Scientist: The target is UDP-N-acetylmuramoyl-tripeptide-D-alanyl-D-alanine ligase from the Chlorella clade, possibly just one domain: MVGLIRQARSAATAELDPEYRMALARTRQATAIHRAIGFLITGSRARAHVEVRRALHQNSTCRAPLLSTQHSKADLAELYRLHLQESEVPADFGKLLQLRALLDLDFEAAEQIEQEVAQQAAFNI

The starting design is a 65-residue minibinder: SRAEIVREFLSKVRELAKMGYPEDGKFSVSYFYNIMKKNGDSEELMRMVEELMAEIDERQARKAQ

Predicted structure:
Amino acid sequence: MVGLIRQARSAATAELDPEYRMALARTRQATAIHRAIGFLITGSRARAHVEVRRALHQNSTCRAPLLSTQHSKADLAELYRLHLQESEVPADFGKLLQLRALLDLDFEAAEQIEQEVAQQAAFNI
Amino acid sequence: SRAEIVREFLSKVRELAKMGYPEDGKFSVSYFYNIMKKNGDSEELMRMVEELMAEIDERQARKAQ
């Protein structure tokens, strides 16, 4: 009987843990994006890219608004461009959609950046 | 464990505040607190979160001086 009660508590705790893990993942993503902007502004593009990749490593599928509105749209868009320019392997489409959501990029802005990066890469061949 | 998750969350929120984003830290804490309250988490864990909110408010008050 005691074992069944403890198992029931563990099951209830397990149901709560997914929500906590998601909230932590979103907080880790926000922290990484804020760090990335800070590095971008100070000219540390390699470190900014590391933080963008760290944000994408969080396996969150929820589109979460950026927790702060202190960043300009241009700076957020530049993180998207940086990711496209610096990635050694093209990111899968799911990761790009996740990044668009994290950076609050609409469809047109993201597509324009993708075209510009592709044109620059083709030009440099 | 849940206590480990809570401690890491609080650490990340403190980091946000130190980076200059205390409002984002408070938003994240409020979001987390609402999850805890909705799910009936222990008063001990909820007190840990409340203490962090007070800590962030105190830091912001000192910076405003």
């Amino acid at each position: 009987m005691v074992g069944l009660i403890r198992q029931a508590r563990s099951a209830a705790t397990a149901e709560l843990d997914p929500e906590y893990r998601m909230a932590l993942a979103r907080t880790r993503q926000a922290t990484a994006i804020h760090r990335a902007i800070g590095f971008l502004i100070t000219g540390s593009r390699a470190r900014a890219h590391v933080e963008v990749r760290r944000a994408l490593h969080q396996n969150s599928t929820c589109r979460a608004p950026l927790l702060s509105t202190q960043h300009s749209k241009a700076d957020l868009a530049e993180l998207y461009r940086l990711h496209l320019q610096e990635s050694e392997v093209p990111a899968d489409f799911g990761k790009l959609l996740q990044l668009r959501a994290l950076l609050d990029l609409d469809f047109e802005a993201a597509e324009q950046i993708e075209q510009e990066v592709a044109q620059q890469a083709a030009f440099n061949i | 464990s849940r206590a480990e998750i809570v401690r890491e969350f609080l650490s990340k929120v403190r980091e946000l505040a130190k980076m200059g984003y205390p409002e984002d830290g408070k938003f994240s804490v409020s979001y987390f607190y609402n999850i805890m309250k909705k799910n009936g988490d222990s008063e001990e864990l909820m007190r840990m979160v409340e203490e962090l909110m007070a800590e962030i408010d105190e830091r912001q008050a000192r910076k405003a001086q």

How does it sit?

Colleague: Every structure and outcome here is computed, not measured. Two binder helices lie along a target helix running from about Glu19 to Arg35. Binder Ile5, Phe32, Ile35 and Met36 gather around target Tyr20, while binder Asp24 hydrogen-bonds to target His34 and to Ser68 in a nearby loop.

Scientist: The first trial is Ile35Leu, in the binder's second helix. The isoleucine rests against target Glu19 and Tyr20.

Colleague: Computed binding goes down, and the model finds no reliable pose. The old contacts don't explain why so conservative a mutation costs anything. The starting design remains the incumbent.

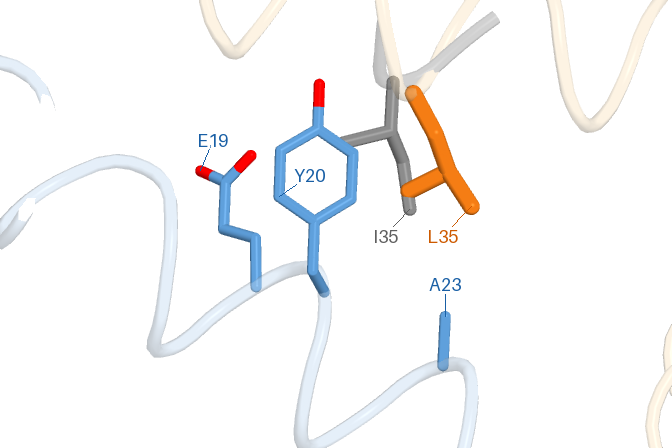
Ile35Leu overlaid on the earlier pose, with the old side chain gray, the new one orange, and target Glu19, Tyr20 and Ala23 blue. Here and below, any dashes link polar atoms that lie close in one sampled model; the discussion ignores those that don't recur across predictions.

Scientist: What about Leu16Arg/Glu23Arg/Asn39Lys? Binder Leu16 contacts target Thr31 and His34, Glu23 grazes target Gln70, and Asn39 meets the target's own Leu16.

Colleague: Predicted binding is weaker, with no dependable placement. Added positive charge may suit this arginine-rich surface poorly, but no single mutation can be blamed.

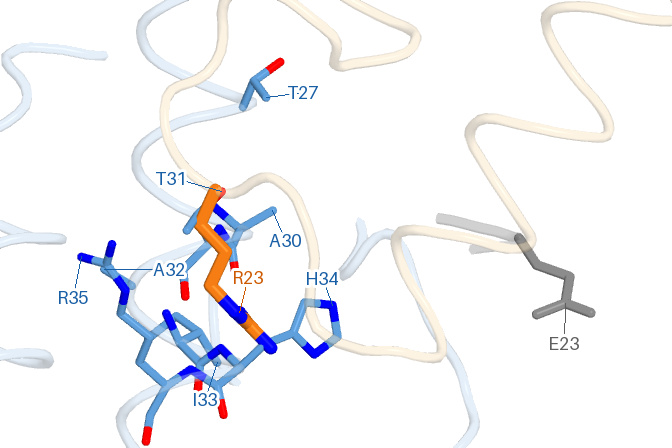
Glu23Arg overlaid on the earlier pose, with target Thr27 and Ala30 through Arg35.

Scientist: And Glu15His, in the first helix? The glutamate touches target Thr31 and forms a salt bridge with Arg35.

Colleague: The modelled interaction gets weaker and the pose becomes uncertain. A mostly neutral histidine probably cannot replace that charge pairing.

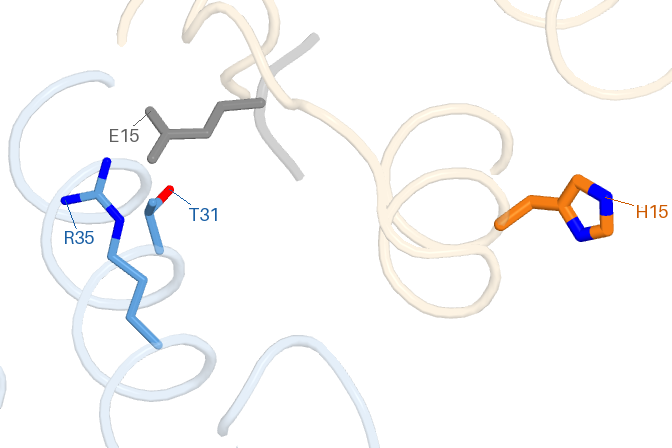
Glu15His overlaid on the earlier pose, beside target Thr31 and Arg35.

Scientist: Suppose Glu15Ala trims back that same partner of target Thr31 and Arg35?

Colleague: Predicted affinity decreases, again without a trustworthy pose. Alanine adds no bulk, so the missing charge is the likelier cause.

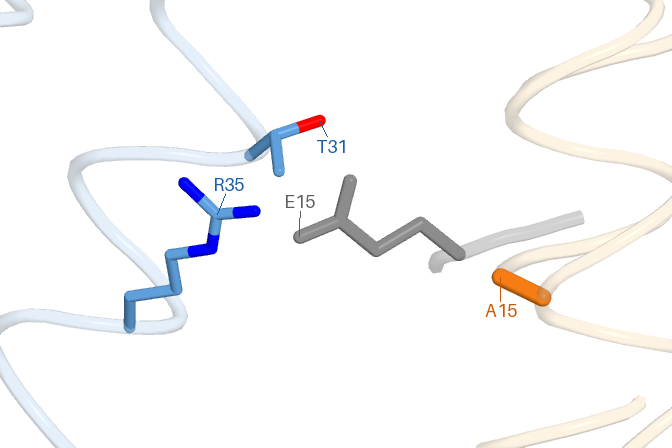
Glu15Ala overlaid on the earlier pose, near target Thr31 and Arg35.

Scientist: Next is Ser28His, in the second helix, where serine only brushes target Thr27.

Colleague: Computed binding goes up sharply, making this the incumbent. Histidine lies against target Thr27 and hydrogen-bonds to it, apparently spanning a gap that serine leaves open.

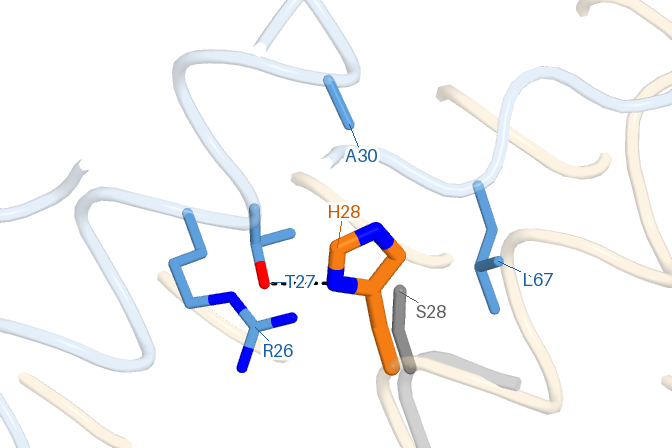
Ser28His with target Arg26, Thr27, Ala30 and Leu67.

Scientist: How about Arg2Lys/Glu15Phe/Tyr31Trp? Binder Arg2 leans on target Tyr20, Glu15 still meets Thr31 and Arg35, and Tyr31 contacts target Ala23 and hydrogen-bonds to Arg26.

Colleague: That design is far less likely to bind, by the model, which cannot place it with confidence. Removing the Glu15 charge may contribute, though the effects can't be separated.

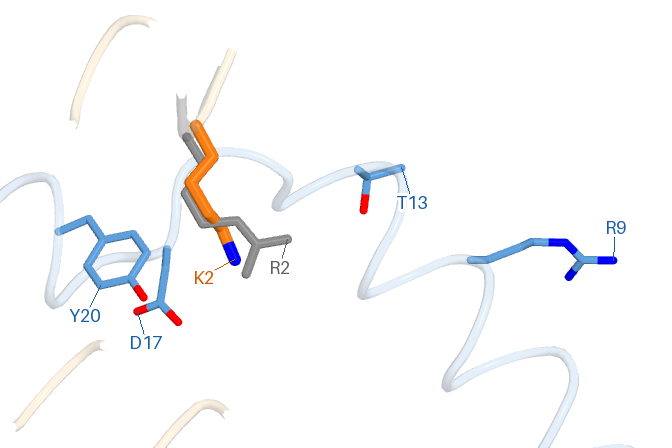
Arg2Lys with target Arg9, Thr13, Asp17 and Tyr20.

Scientist: What does Phe27Glu do? This second-helix phenylalanine lies against Leu67 in the target loop.

Colleague: Predicted affinity increases, and the mutation joins the incumbent. Glutamate contacts target Leu66 and hydrogen-bonds to Ser68, while binder Tyr21 and Asp24 pick up target Thr69. A polar side chain may let this end settle better against the loop.

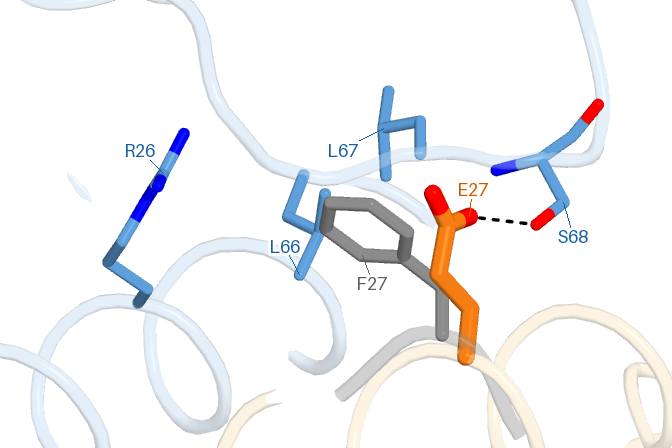
Phe27Glu among target Arg26, Leu66, Leu67 and Ser68.

Scientist: Then Met36Val, where the methionine touches target Tyr20?

Colleague: Computed binding is essentially unchanged, so the incumbent stays. Valine still reaches Tyr20, suggesting that a shorter hydrophobic side chain suffices.

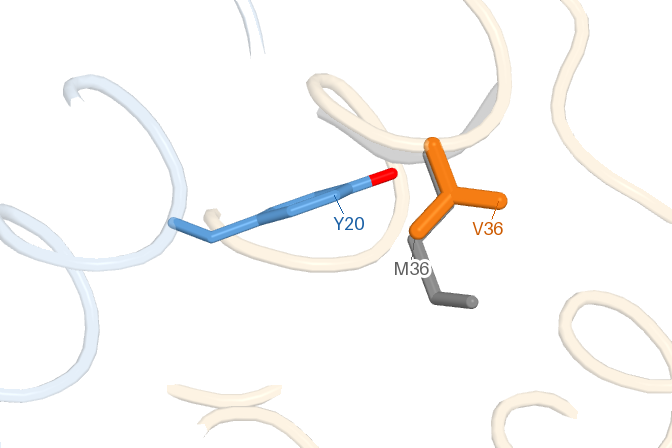
Met36Val beside target Tyr20.

Scientist: And Glu23Phe? That glutamate, early in the second helix, makes only glancing contact with target Ser68.

Colleague: The modelled interaction gets much weaker, and no convincing pose emerges. So slight a contact doesn't explain it. Perhaps this polar edge favors an acid over an aromatic ring.

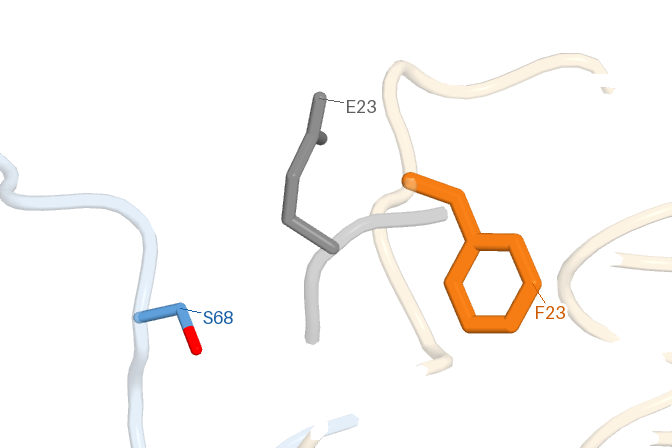
Glu23Phe overlaid on the earlier pose, near target Ser68.

Scientist: Phe32Tyr adds a hydroxyl to a binder ring that sits against target Tyr20 and Ala23. What happens?

Colleague: Predicted affinity decreases steeply. Tyrosine keeps both contacts, but binder His28 loses a hydrogen bond to the backbone of target Leu66, and Tyr21 leaves target Thr69. The hydroxyl may fit this hydrophobic patch poorly and shift the binder.

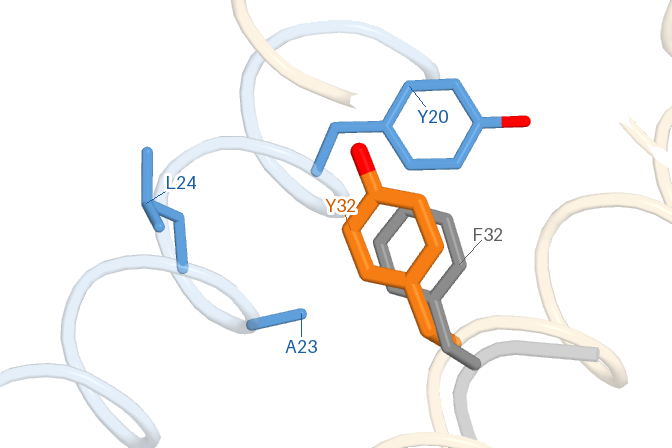
Phe32Tyr with target Tyr20, Ala23 and Leu24.

Scientist: What about Glu27Gln, at the residue contacting target Leu66 and hydrogen-bonding to Ser68?

Colleague: Predicted binding holds about level, and the incumbent keeps glutamate. Glutamine only skims target Pro65 and Ser68, so neither the charge nor that hydrogen bond seems essential.

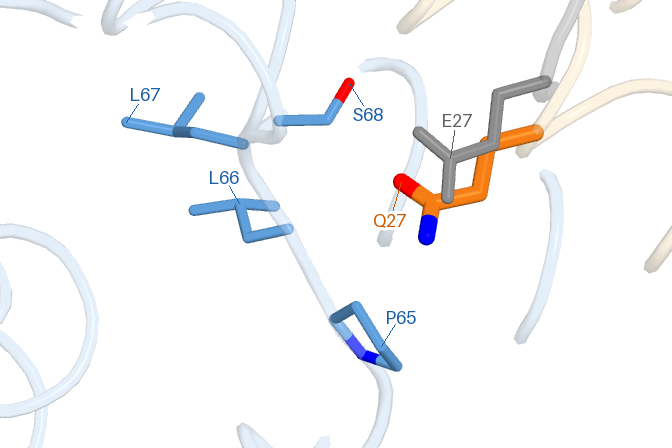
Glu27Gln along target Pro65 through Ser68.

Scientist: Now Arg2Ala/His28Gln/Phe32Met. Binder Arg2 pairs with target Asp17 and touches Tyr20, His28 hydrogen-bonds to target Thr27 and the Leu66 backbone, and Phe32 contacts target Tyr20 and Ala23.

Colleague: Computed binding goes down. Alanine and methionine still touch Tyr20, and glutamine Thr27, but the salt bridge, those hydrogen bonds and the Ala23 contact disappear. Any of these losses could matter.

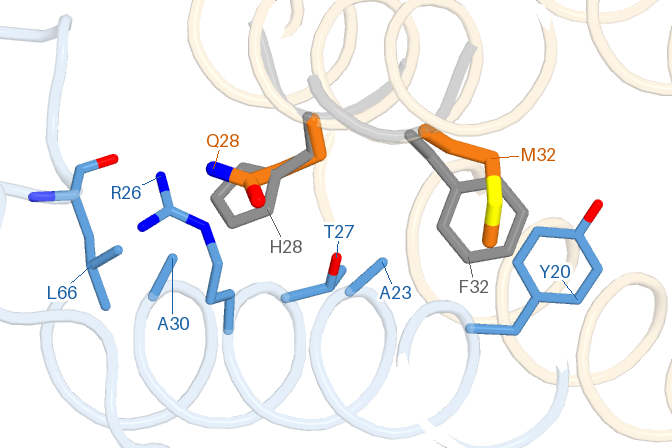
His28Gln and Phe32Met, with the old binder overlaid on the new pose, near target Tyr20, Ala23, Thr27 and Leu66.

Scientist: And Ile5Trp? The isoleucine, in the first helix, nestles among target Tyr20, Arg21 and Leu24.

Colleague: The design is less likely to bind, by the model. Tryptophan gives up all those contacts and merely grazes target Thr13, probably because it is too large for the niche.

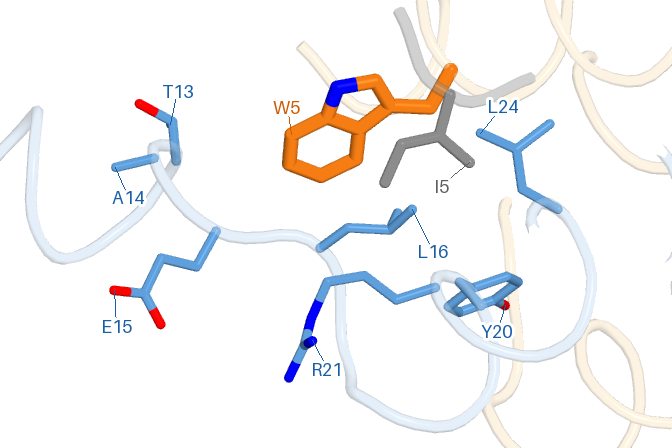
Ile5Trp with target Thr13, Tyr20, Arg21 and Leu24.

Scientist: How does Glu15Asp fare, shortening the side chain that meets target Thr31 and Arg35?

Colleague: The modelled interaction stays much the same, as does the incumbent. Aspartate loses Thr31 but keeps the Arg35 salt bridge, which supports charge being what counts here.

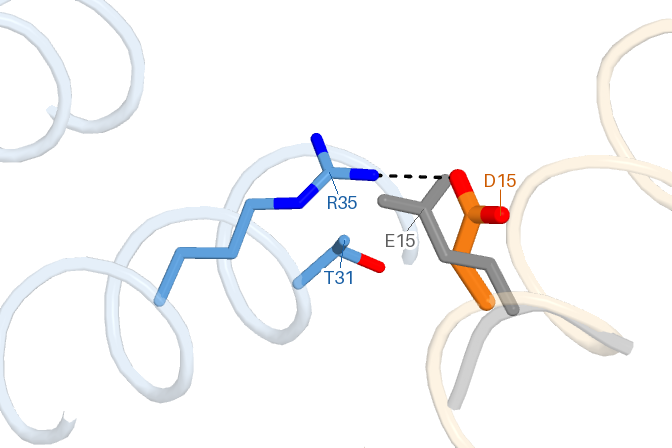
Glu15Asp beside target Thr31 and Arg35.

Scientist: Consider Phe9Gly/Lys12Glu/Ile35Leu. Binder Phe9 touches target Thr27, Lys12 lies against target Arg28 and near the like charge of Arg35, and Ile35 contacts target Glu19 and Tyr20.

Colleague: Predicted binding is stronger, and all three enter the incumbent. Glu12 contacts target Thr27 and Arg28 and hydrogen-bonds to Thr31. Glycine hardly reaches the target, and leucine keeps isoleucine's partners. Relief of charge repulsion is plausible, but no mutation earns the credit alone. Ile35Leu lowered computed binding by itself in the starting design, so its effect is either outweighed or dependent on context.

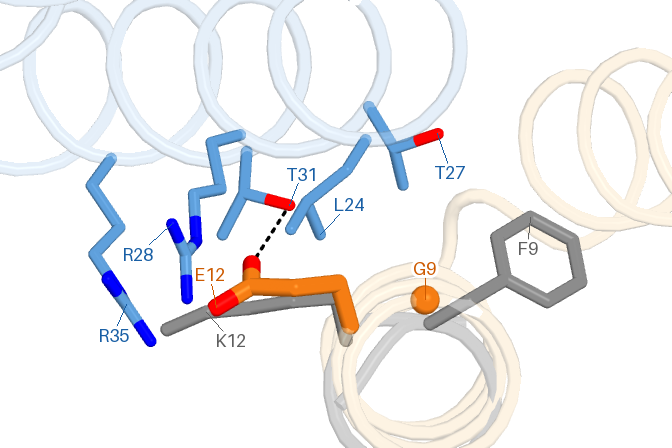
Lys12Glu and Phe9Gly with target Leu24, Thr27, Arg28, Thr31 and Arg35.

Scientist: What of Glu23Asp, where the glutamate just brushes target Ser68 and Thr69?

Colleague: Predicted affinity hardly moves, and the incumbent stands. Aspartate skims the same residues, so either acid seems acceptable.

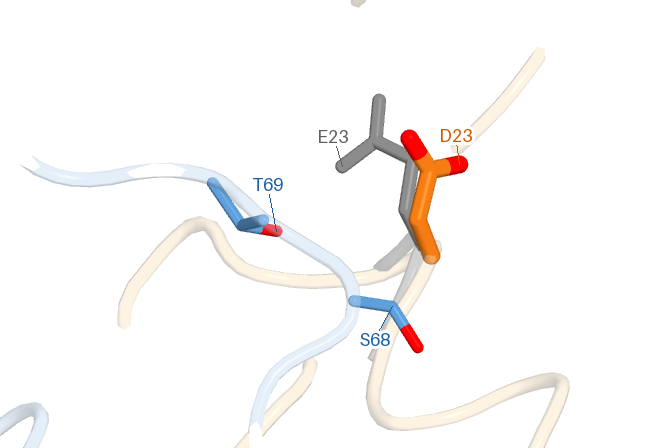
Glu23Asp near target Ser68 and Thr69.

Scientist: And Asp24Ser/Lys38Arg/Asn39Lys? Binder Asp24 hydrogen-bonds to target His34, Thr69 and the loop backbone at Ser68 and Thr69. Lys38 pairs with target Glu19, and Asn39 hydrogen-bonds to target Tyr20.

Colleague: The modelled interaction gets weaker. Arg38 keeps its salt bridge, and Lys39 trades its hydrogen bond for bridges to target Asp17 and Glu19. Serine holds His34 and gains a backbone hydrogen bond with target Gln70, but releases Ser68 and Thr69. Those losses may outweigh the new pairings.

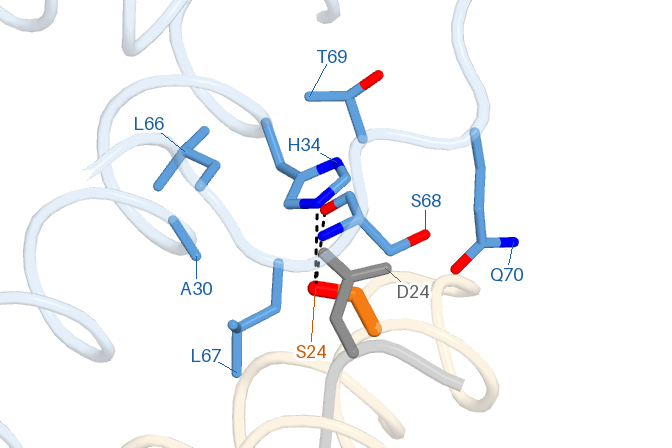
Asp24Ser with target His34, Ser68, Thr69 and Gln70.

Scientist: What about Glu12Ser/Asp24Ser/Leu35Tyr? Binder Glu12 meets target Thr27, Arg28 and Thr31, Asp24 links target His34 with the loop, and Leu35 rests on target Glu19 and Tyr20.

Colleague: Computed binding goes down a long way. Ser12 scarcely reaches its partners, Ser24 keeps only His34, and Tyr35 swaps Tyr20 for target Ala23. Binder His28 also loses its hydrogen bond to target Thr27. Several anchors loosen together, which probably explains the drop.

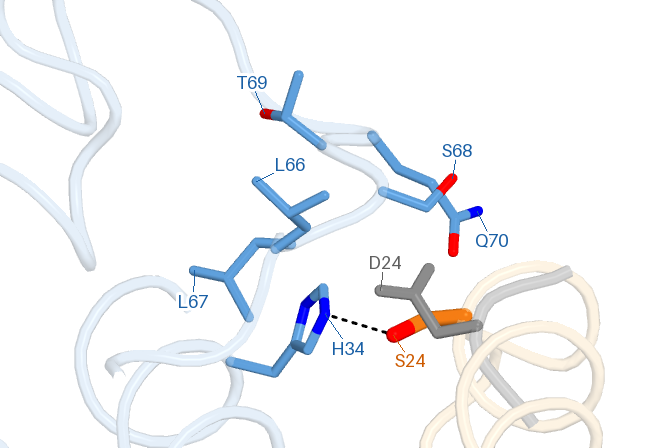
Asp24Ser beside target His34 and Leu66 through Gln70.

Scientist: Which design comes out best overall?

Colleague: The one carrying Phe9Gly/Lys12Glu/Phe27Glu/Ser28His/Ile35Leu. Its predicted binding is far stronger than the starting design's, and its modelled interface is confident.

Its sequence is: SRAEIVREGLSEVRELAKMGYPEDGKEHVSYFYNLMKKNGDSEELMRMVEELMAEIDERQARKAQ

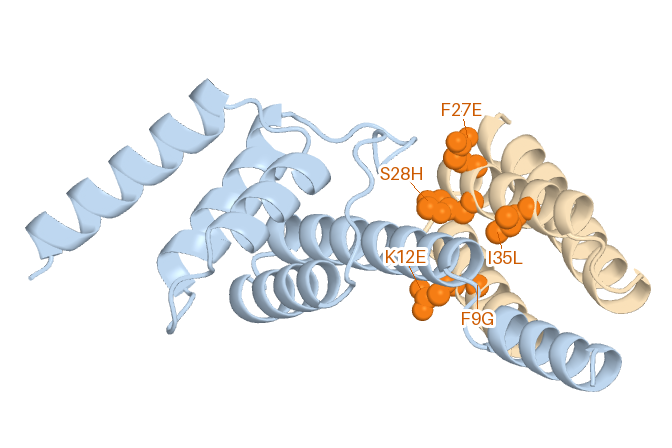
The final complex, with the target pale blue, the binder pale orange and the side chains that differ from the start as orange spheres.

Scientist: So what does this target want from a binder?

Colleague: The predictions favor compact hydrophobic residues around target Tyr20 to Leu24: isoleucine at binder position 5, phenylalanine at 32, and methionine or valine at 36. They favor histidine at 28 to reach target Thr27, an acid at 15 facing target Arg35, and glutamate or glutamine at 27 beside the loop. With less certainty, because these changed only in combination, they favor glutamate at 12 and an aspartate at 24 linking target His34 to the loop. They argue against tryptophan at 5, tyrosine at 32, replacing the acid at 23 with phenylalanine, and removing the charge at 15.